# Substitutions in a minibinder against a surface-adhesin protein E-like domain

The target was a surface-adhesin protein E-like domain-containing protein from a Nitrospirota bacterium: MTRLFLMVLLLLSSGPAYAEWVLVDANNSGETVYVDPDTIRGKGDLVKMWALYDFKTIQAVWDTSFLSRESQREYDCREERTRRLELTYFSGNMGSGTVVYSDADEQKWESVQAGSVGDALWKVACDKK

The starting design was an 84-residue minibinder: MPLTYEEIVEKLKKLLEIMKEEAKKRPPEEQELLGKIAFKLYAMSESIPGLIEAVRELKEIFKEIGAEEQAEKANEFLEQLEQQ

In silico complex, binder last:
Amino acid sequence: MTRLFLMVLLLLSSGPAYAEWVLVDANNSGETVYVDPDTIRGKGDLVKMWALYDFKTIQAVWDTSFLSRESQREYDCREERTRRLELTYFSGNMGSGTVVYSDADEQKWESVQAGSVGDALWKVACDKK
Amino acid sequence: MPLTYEEIVEKLKKLLEIMKEEAKKRPPEEQELLGKIAFKLYAMSESIPGLIEAVRELKEIFKEIGAEEQAEKANEFLEQLEQQ
Repeated sequence: MTRLFLMVLLLLSSGPAYAEWVLVDANNSGETVYVDPDTIRGKGDLVKMWALYDFKTIQAVWDTSFLSRESQREYDCREERTRRLELTYFSGNMGSGTVVYSDADEQKWESVQAGSVGDALWKVACDKK
Repeated sequence: MPLTYEEIVEKLKKLLEIMKEEAKKRPPEEQELLGKIAFKLYAMSESIPGLIEAVRELKEIFKEIGAEEQAEKANEFLEQLEQQ
């Protein structure tokens, strides 16, 4: 039992979900933010990156529940701006379960707010300290 | 900025409650439409420009289905957001 559980946990920790997502931030709302460094794509001063937002407790809007969302954002490393390109909400943790909402309408550019989660993500995308 | 994030969240929660109460009075296709825009409002709340567009869409939906009081409440929120 114990040895089997350890082997299962090690396989899970080294599986695609764990290998793809790196912790960036966690807040008081139970939201944890991850990035997948292998999804970072740069072209000049512009960088695209996928982030995953995961919740410890079920979130609900009206009759729709979710536990995670993924978004692709574009970052302007020169002008310190960001915009969302794609958004998907999932019923399960860490991008699991079913898609409960998606939107691929690209948003307008907006400035990165100092000290925000968006600032932390911008720093990761643009390789800043 | 005249509204804090906490104030925006609170006003959004109230708007979602108004939408849910109105949806109870509507035929199923309008209920489904209101449910979809309700999630969009939440999903767009991370970005003021995105939230503005979503609230504007809601206002027009309320007008189209004849929910004029609710359209006015949506417009009030929209005007506050546009003053950011």

The site lay across the target's strands and an adjoining loop. Target Trp62, in that loop, sat among binder Met19, Lys20 and Ala23 of helix 1 and Leu34 and Ala38 of helix 2. Helix 2 continued over a hydrophobic patch of target Val61, Phe66, Tyr89 and Tyr101 toward target Arg69 and Arg84. All structures here were modeled, and every statement about binding is a prediction from them, not a measurement.

Round 1. Binder phenylalanine 39 to arginine replaced a helix 2 ring that lay against target Val61, Thr64, Phe66, Tyr89 and Tyr101. The predicted loss was large. The model could not place the binder reliably, probably because a charged group suited this hydrophobic patch poorly.

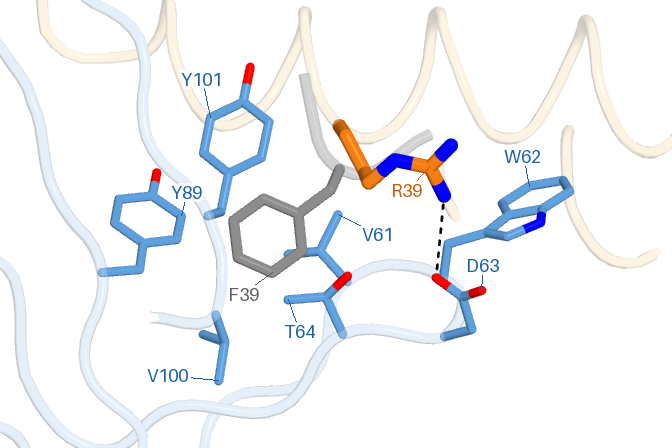
Binder phenylalanine 39 (gray) to arginine (orange), with target residues including Val61, Tyr89 and Tyr101 in blue. Here and below, any dashes link polar atoms that lie close in one sampled model; the text counts only contacts that most of the models share.

Round 2. Binder tyrosine 42 to phenylalanine removed the hydroxyl from a helix 2 ring touching target Val61, Phe66 and Tyr89. Predicted binding was essentially unchanged, and tyrosine stayed. Phenylalanine kept the same partners, suggesting that the hydroxyl added little, while binder Ser47 gained a hydrogen bond to target Gln107.

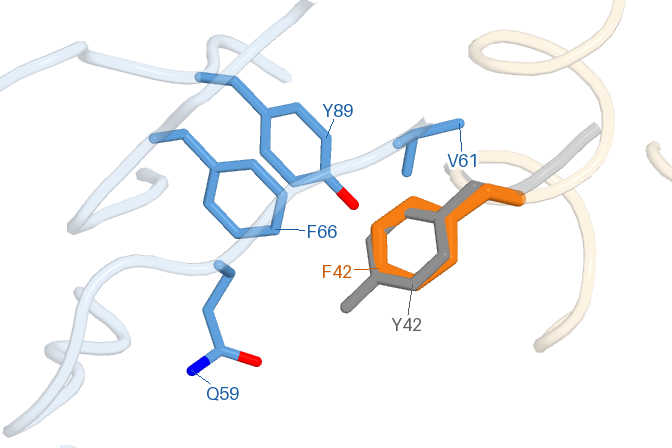
Binder tyrosine 42 to phenylalanine, beside target Val61, Phe66 and Tyr89.

Round 3. Binder tyrosine 42 to isoleucine exchanged that same ring for a branched aliphatic chain. This was expected to reduce affinity. Isoleucine reached only target Val61, and although binder Glu46 gained a salt bridge to target Arg73, that apparently could not replace the packing against Phe66 and Tyr89.

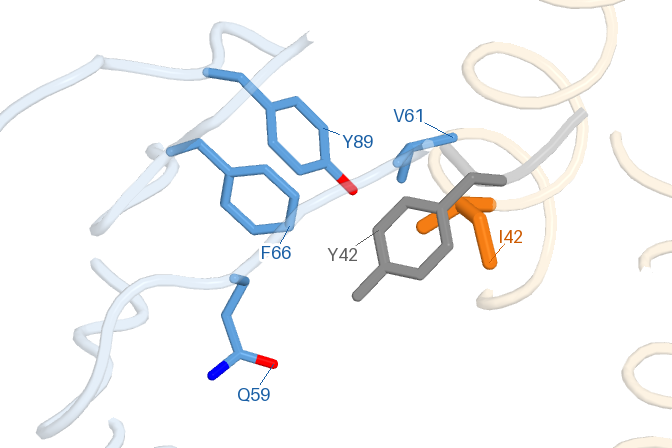
Binder tyrosine 42 to isoleucine, beside target Val61, Phe66 and Tyr89.

Round 4. Binder phenylalanine 39 to glutamine put a neutral amide where the ring had covered the hydrophobic patch. By the model, this variant was far less likely to bind. Glutamine hydrogen-bonded to target Asp63 and Thr64 and still touched Tyr101, but lost Val61, Phe66 and Tyr89. Polar bonds seemed a poor trade for buried aromatic surface.

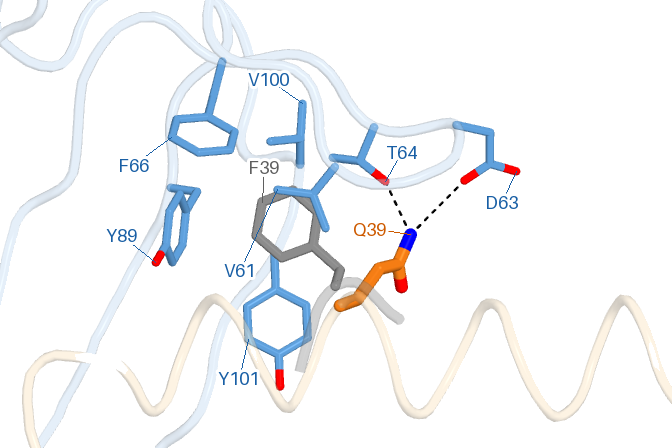
Binder phenylalanine 39 to glutamine, with target Asp63, Thr64, Phe66 and Tyr101.

Round 5. Binder glycine 50 to asparagine added a side chain in helix 3, where glycine had grazed target Gln107. The prediction hardly moved, so the substitution was dropped. Asparagine rested against target Gln107 and hydrogen-bonded to the Lys108 backbone, while binder Ala43 lost target Tyr101. The changes may have offset one another.

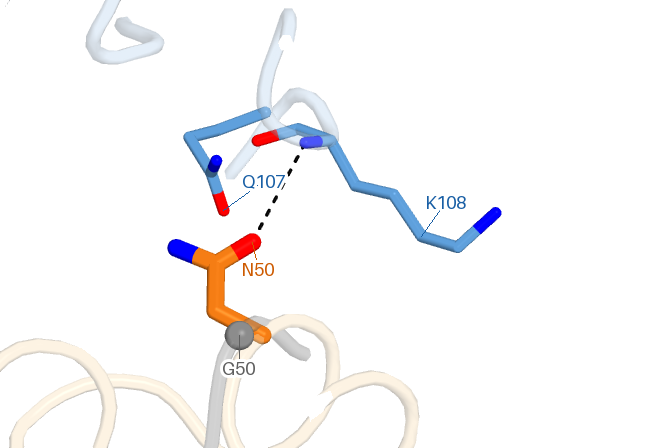
Binder glycine 50 to asparagine, near target Gln107 and Lys108.

Round 6. Binder serine 47 to lysine lengthened a residue in the loop between helices 2 and 3 that had only brushed target Gln107 and Glu110. It was predicted to impair binding severely. Lysine formed a salt bridge with target Glu110 but also approached Arg73, so charge repulsion, perhaps with the added bulk, probably outweighed the new pair.

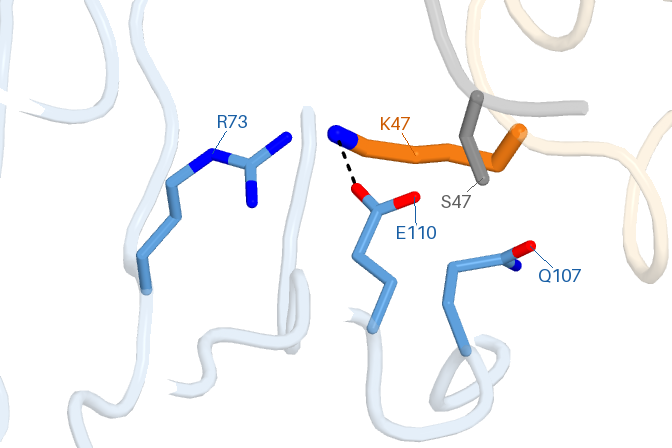
Binder serine 47 to lysine, with target Arg73, Gln107 and Glu110.

Round 7. Binder serine 47 to proline changed the same lightly engaged loop residue. The result was a predicted loss. Proline contacted target Gln107, but neighboring binder Glu46 lost its salt bridge to target Arg69. Restricting the backbone may have disturbed the end of helix 2.

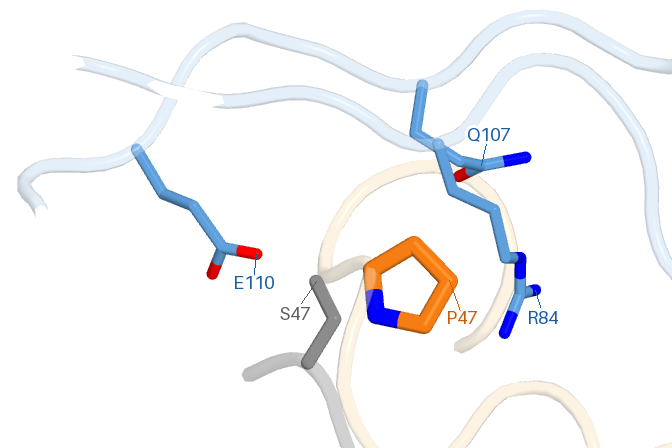
Binder serine 47 to proline, with target Arg84, Gln107 and Glu110.

Round 8. Binder leucine 12 to phenylalanine enlarged a helix 1 residue that had no consistent contact with the target. This was expected to enhance affinity, and the variant became the working design. Phe12 also stayed off the interface, but binder Lys20 gained a hydrogen bond to the target Trp62 backbone, and binder Glu46 a salt bridge to target Arg73. Binder Ala43 and Met44 lost target Tyr89 and Asp103, respectively. The effect was presumably indirect, perhaps through altered packing of the binder's helices.

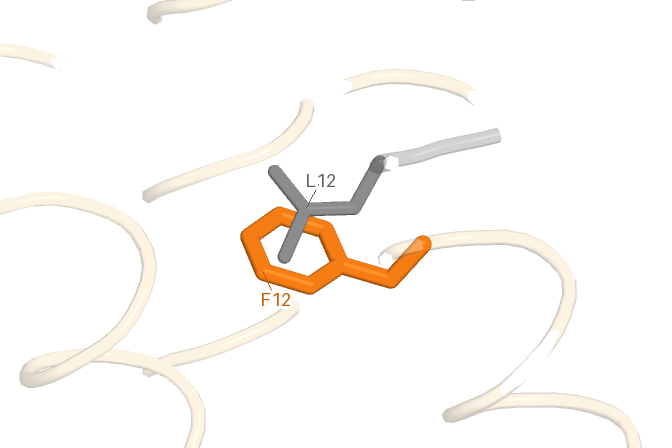
Binder leucine 12 to phenylalanine, with no target residue near enough to draw.

Round 9. Binder proline 49 to glutamine replaced a helix 3 residue resting on target Glu110. The model made this variant less likely to bind than the working design. A backbone hydrogen bond to Glu110 appeared, but distant binder Lys20 lost its bond to the target Trp62 backbone and its salt bridge to Asp63. Proline's rigidity may have helped seat the whole binder.

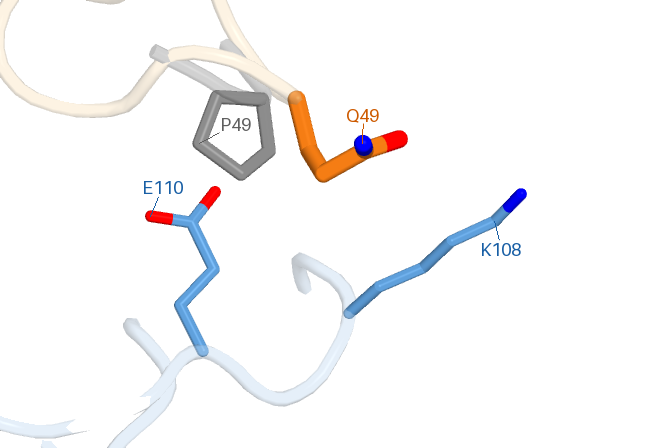
Binder proline 49 to glutamine near target Lys108 and Glu110, with the old binder laid onto the new pose.

Round 10. Binder lysine 20 to tryptophan changed the helix 1 residue that lay against target Trp62, bonded to its backbone and paired with Asp63. The substitution was expected to hurt. Tryptophan kept the packing but neither polar interaction, suggesting that lysine's charged tip offered something a larger ring could not.

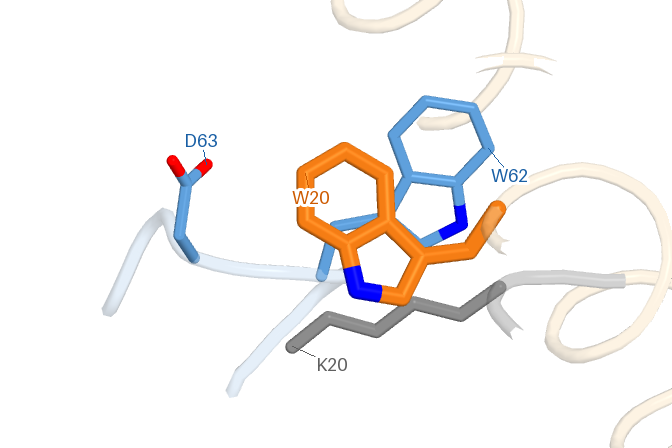
Binder lysine 20 to tryptophan, beside target Trp62 and Asp63.

Round 11. Binder leucine 16 to tyrosine enlarged a helix 1 residue at the fringe of target Val61 and Trp62. A large predicted loss followed. Tyrosine engaged them no more closely, while binder Lys20 lost its polar contacts and binder Leu34 lost target Trp62. The ring may have distorted the pocket around that tryptophan.

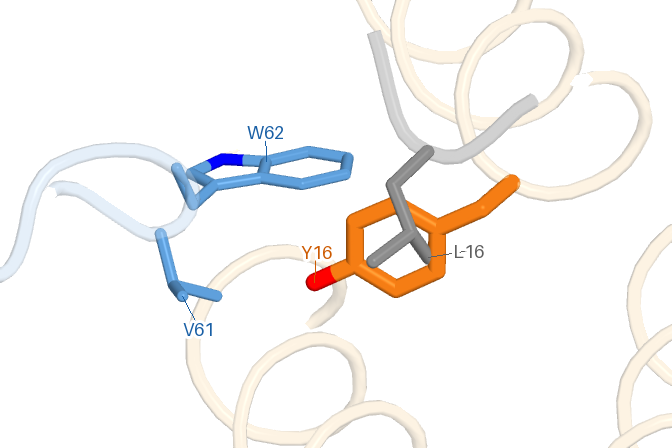
Binder leucine 16 to tyrosine, near target Val61 and Trp62.

Round 12. Binder leucine 34 to tyrosine altered a helix 2 residue flanking target Trp62. Expected affinity stayed about level, and leucine was retained. Tyrosine made the same contact with nothing changed elsewhere, so this side of the pocket apparently had room for a ring.

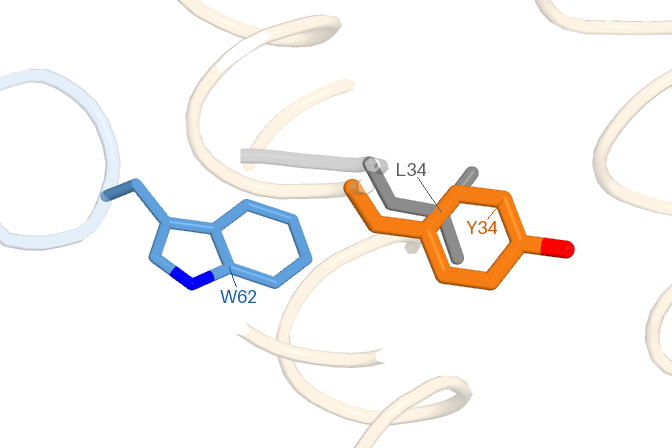
Binder leucine 34 to tyrosine, beside target Trp62.

Round 13. Binder leucine 34 to valine shortened that same neighbor of target Trp62. This was predicted to impair binding. Valine still touched the tryptophan, while binder Ala43 lost target Tyr101 and binder Lys40 paired with target Asp103. The contacts gave no clear explanation, though valine has less reach than leucine or tyrosine and suits helices less well.

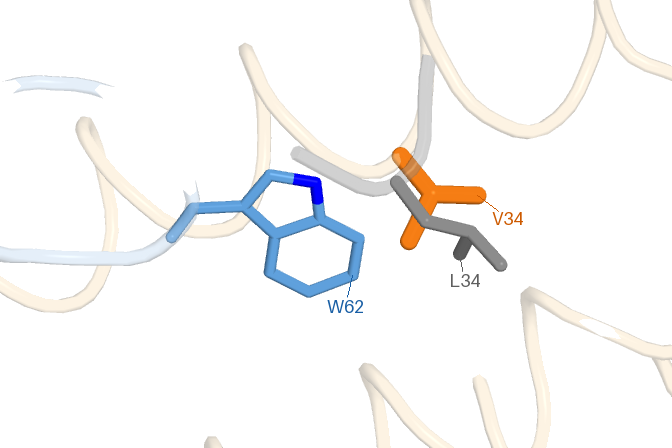
Binder leucine 34 to valine, beside target Trp62.

Round 14. Binder glycine 35 to methionine added a flexible hydrophobic chain where helix 2 had skimmed target Trp62. It was neutral in the prediction and was not kept. Methionine packed against the tryptophan, but binder Lys20 lost its hydrogen bond there and binder Ala43 lost target Tyr101, possibly canceling any benefit.

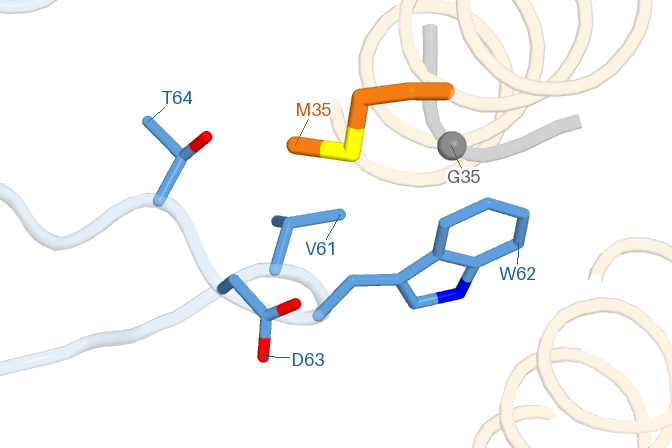
Binder glycine 35 to methionine, with target Val61, Trp62, Asp63 and Thr64.

Round 15. Binder glutamate 46 to tyrosine removed a helix 2 carboxylate that formed salt bridges with target Arg73 and Arg84. Affinity was expected to fall. Tyrosine lay against target Arg69 and hydrogen-bonded to it, but a neutral ring was probably a poorer partner for the clustered arginines.

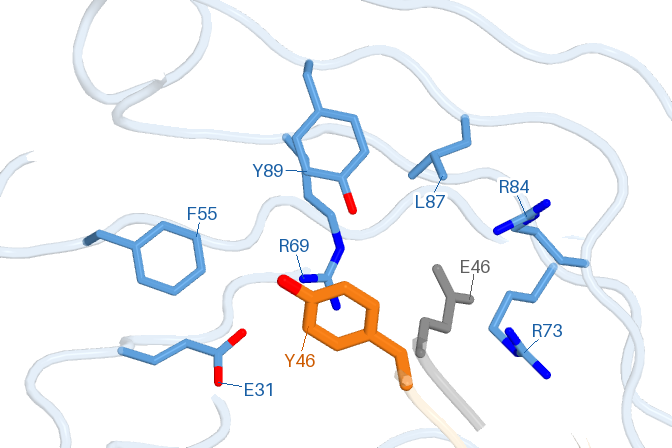
Binder glutamate 46 to tyrosine, with target Arg69, Arg73 and Arg84.

Round 16. Binder serine 47 to glycine removed the side chain from a loop residue in marginal contact with target Glu110. This was a predicted gain, and it joined Phe12 in the working design. Glycine itself scarcely met the target, but binder Ala43, Glu46 and Pro49 gained packing against target Tyr89, Arg69 and Lys108, respectively. Taken with lysine and proline, this suggested that a small, flexible residue let its neighbors settle.

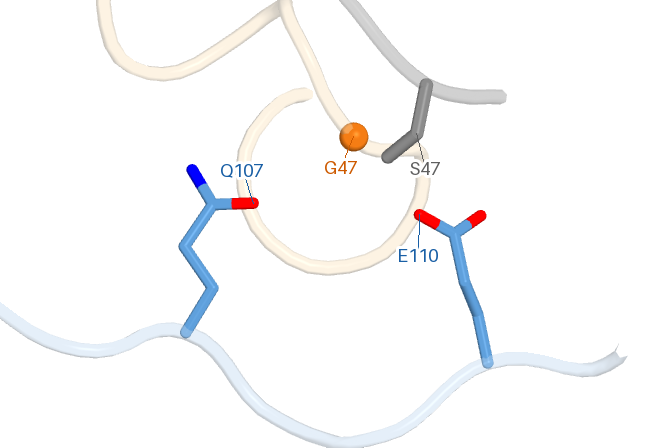
Binder serine 47 to glycine, near target Gln107 and Glu110.

Round 17. Binder alanine 23 to glycine deleted a helix 1 methyl group that sat against target Trp62. It was expected to reduce affinity sharply. Glycine hardly reached the tryptophan, and binder Met19 lost it too. The methyl probably filled part of the pocket, and glycine may also have loosened the helix.

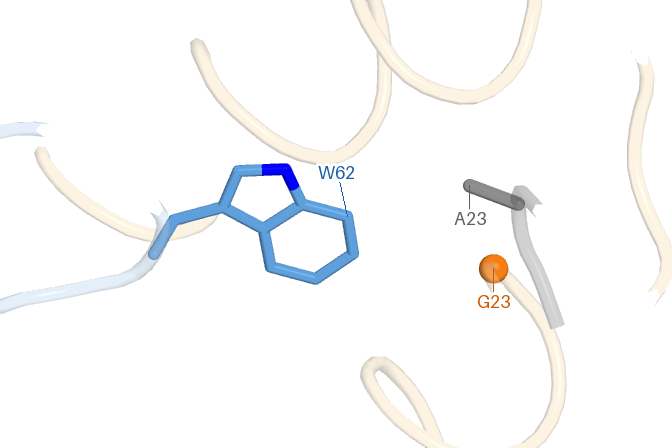
Binder alanine 23 to glycine, beside target Trp62.

The best design overall carried leucine 12 to phenylalanine and serine 47 to glycine and was, by the model, far more likely to bind than the start, with a confidently predicted interface: MPLTYEEIVEKFKKLLEIMKEEAKKRPPEEQELLGKIAFKLYAMSEGIPGLIEAVRELKEIFKEIGAEEQAEKANEFLEQLEQQ

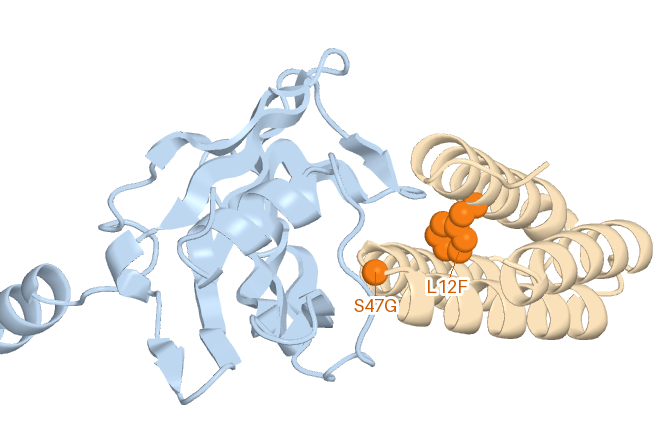
The final complex, with the target pale blue, the binder pale orange and the side chains that differ from the start as orange spheres.

The predictions favored a binder that enclosed target Trp62 with Met19, Lys20, Ala23, Leu34 and Ala38. That pocket did best with alanine's methyl at 23, lysine at 20, and leucine or tyrosine at 34. Over the target's hydrophobic patch they favored aromatic rings at binder 39 and 42, the hydroxyl at 42 being optional, with Ala43 packed alongside. Target Arg69, Arg73 and Arg84 were best met by a carboxylate at binder 46, which paired with each in the final model. Phenylalanine at binder 12 and glycine at 47 appeared to help indirectly, and proline at 49 was preferred against target Lys108 and Glu110. The predictions argued against polar or charged residues at binder 39, shorter side chains at 23, 34 or 42, bulky rings at 16 or 20, loss of the charge at 46, and a long cationic or rigid residue at 47.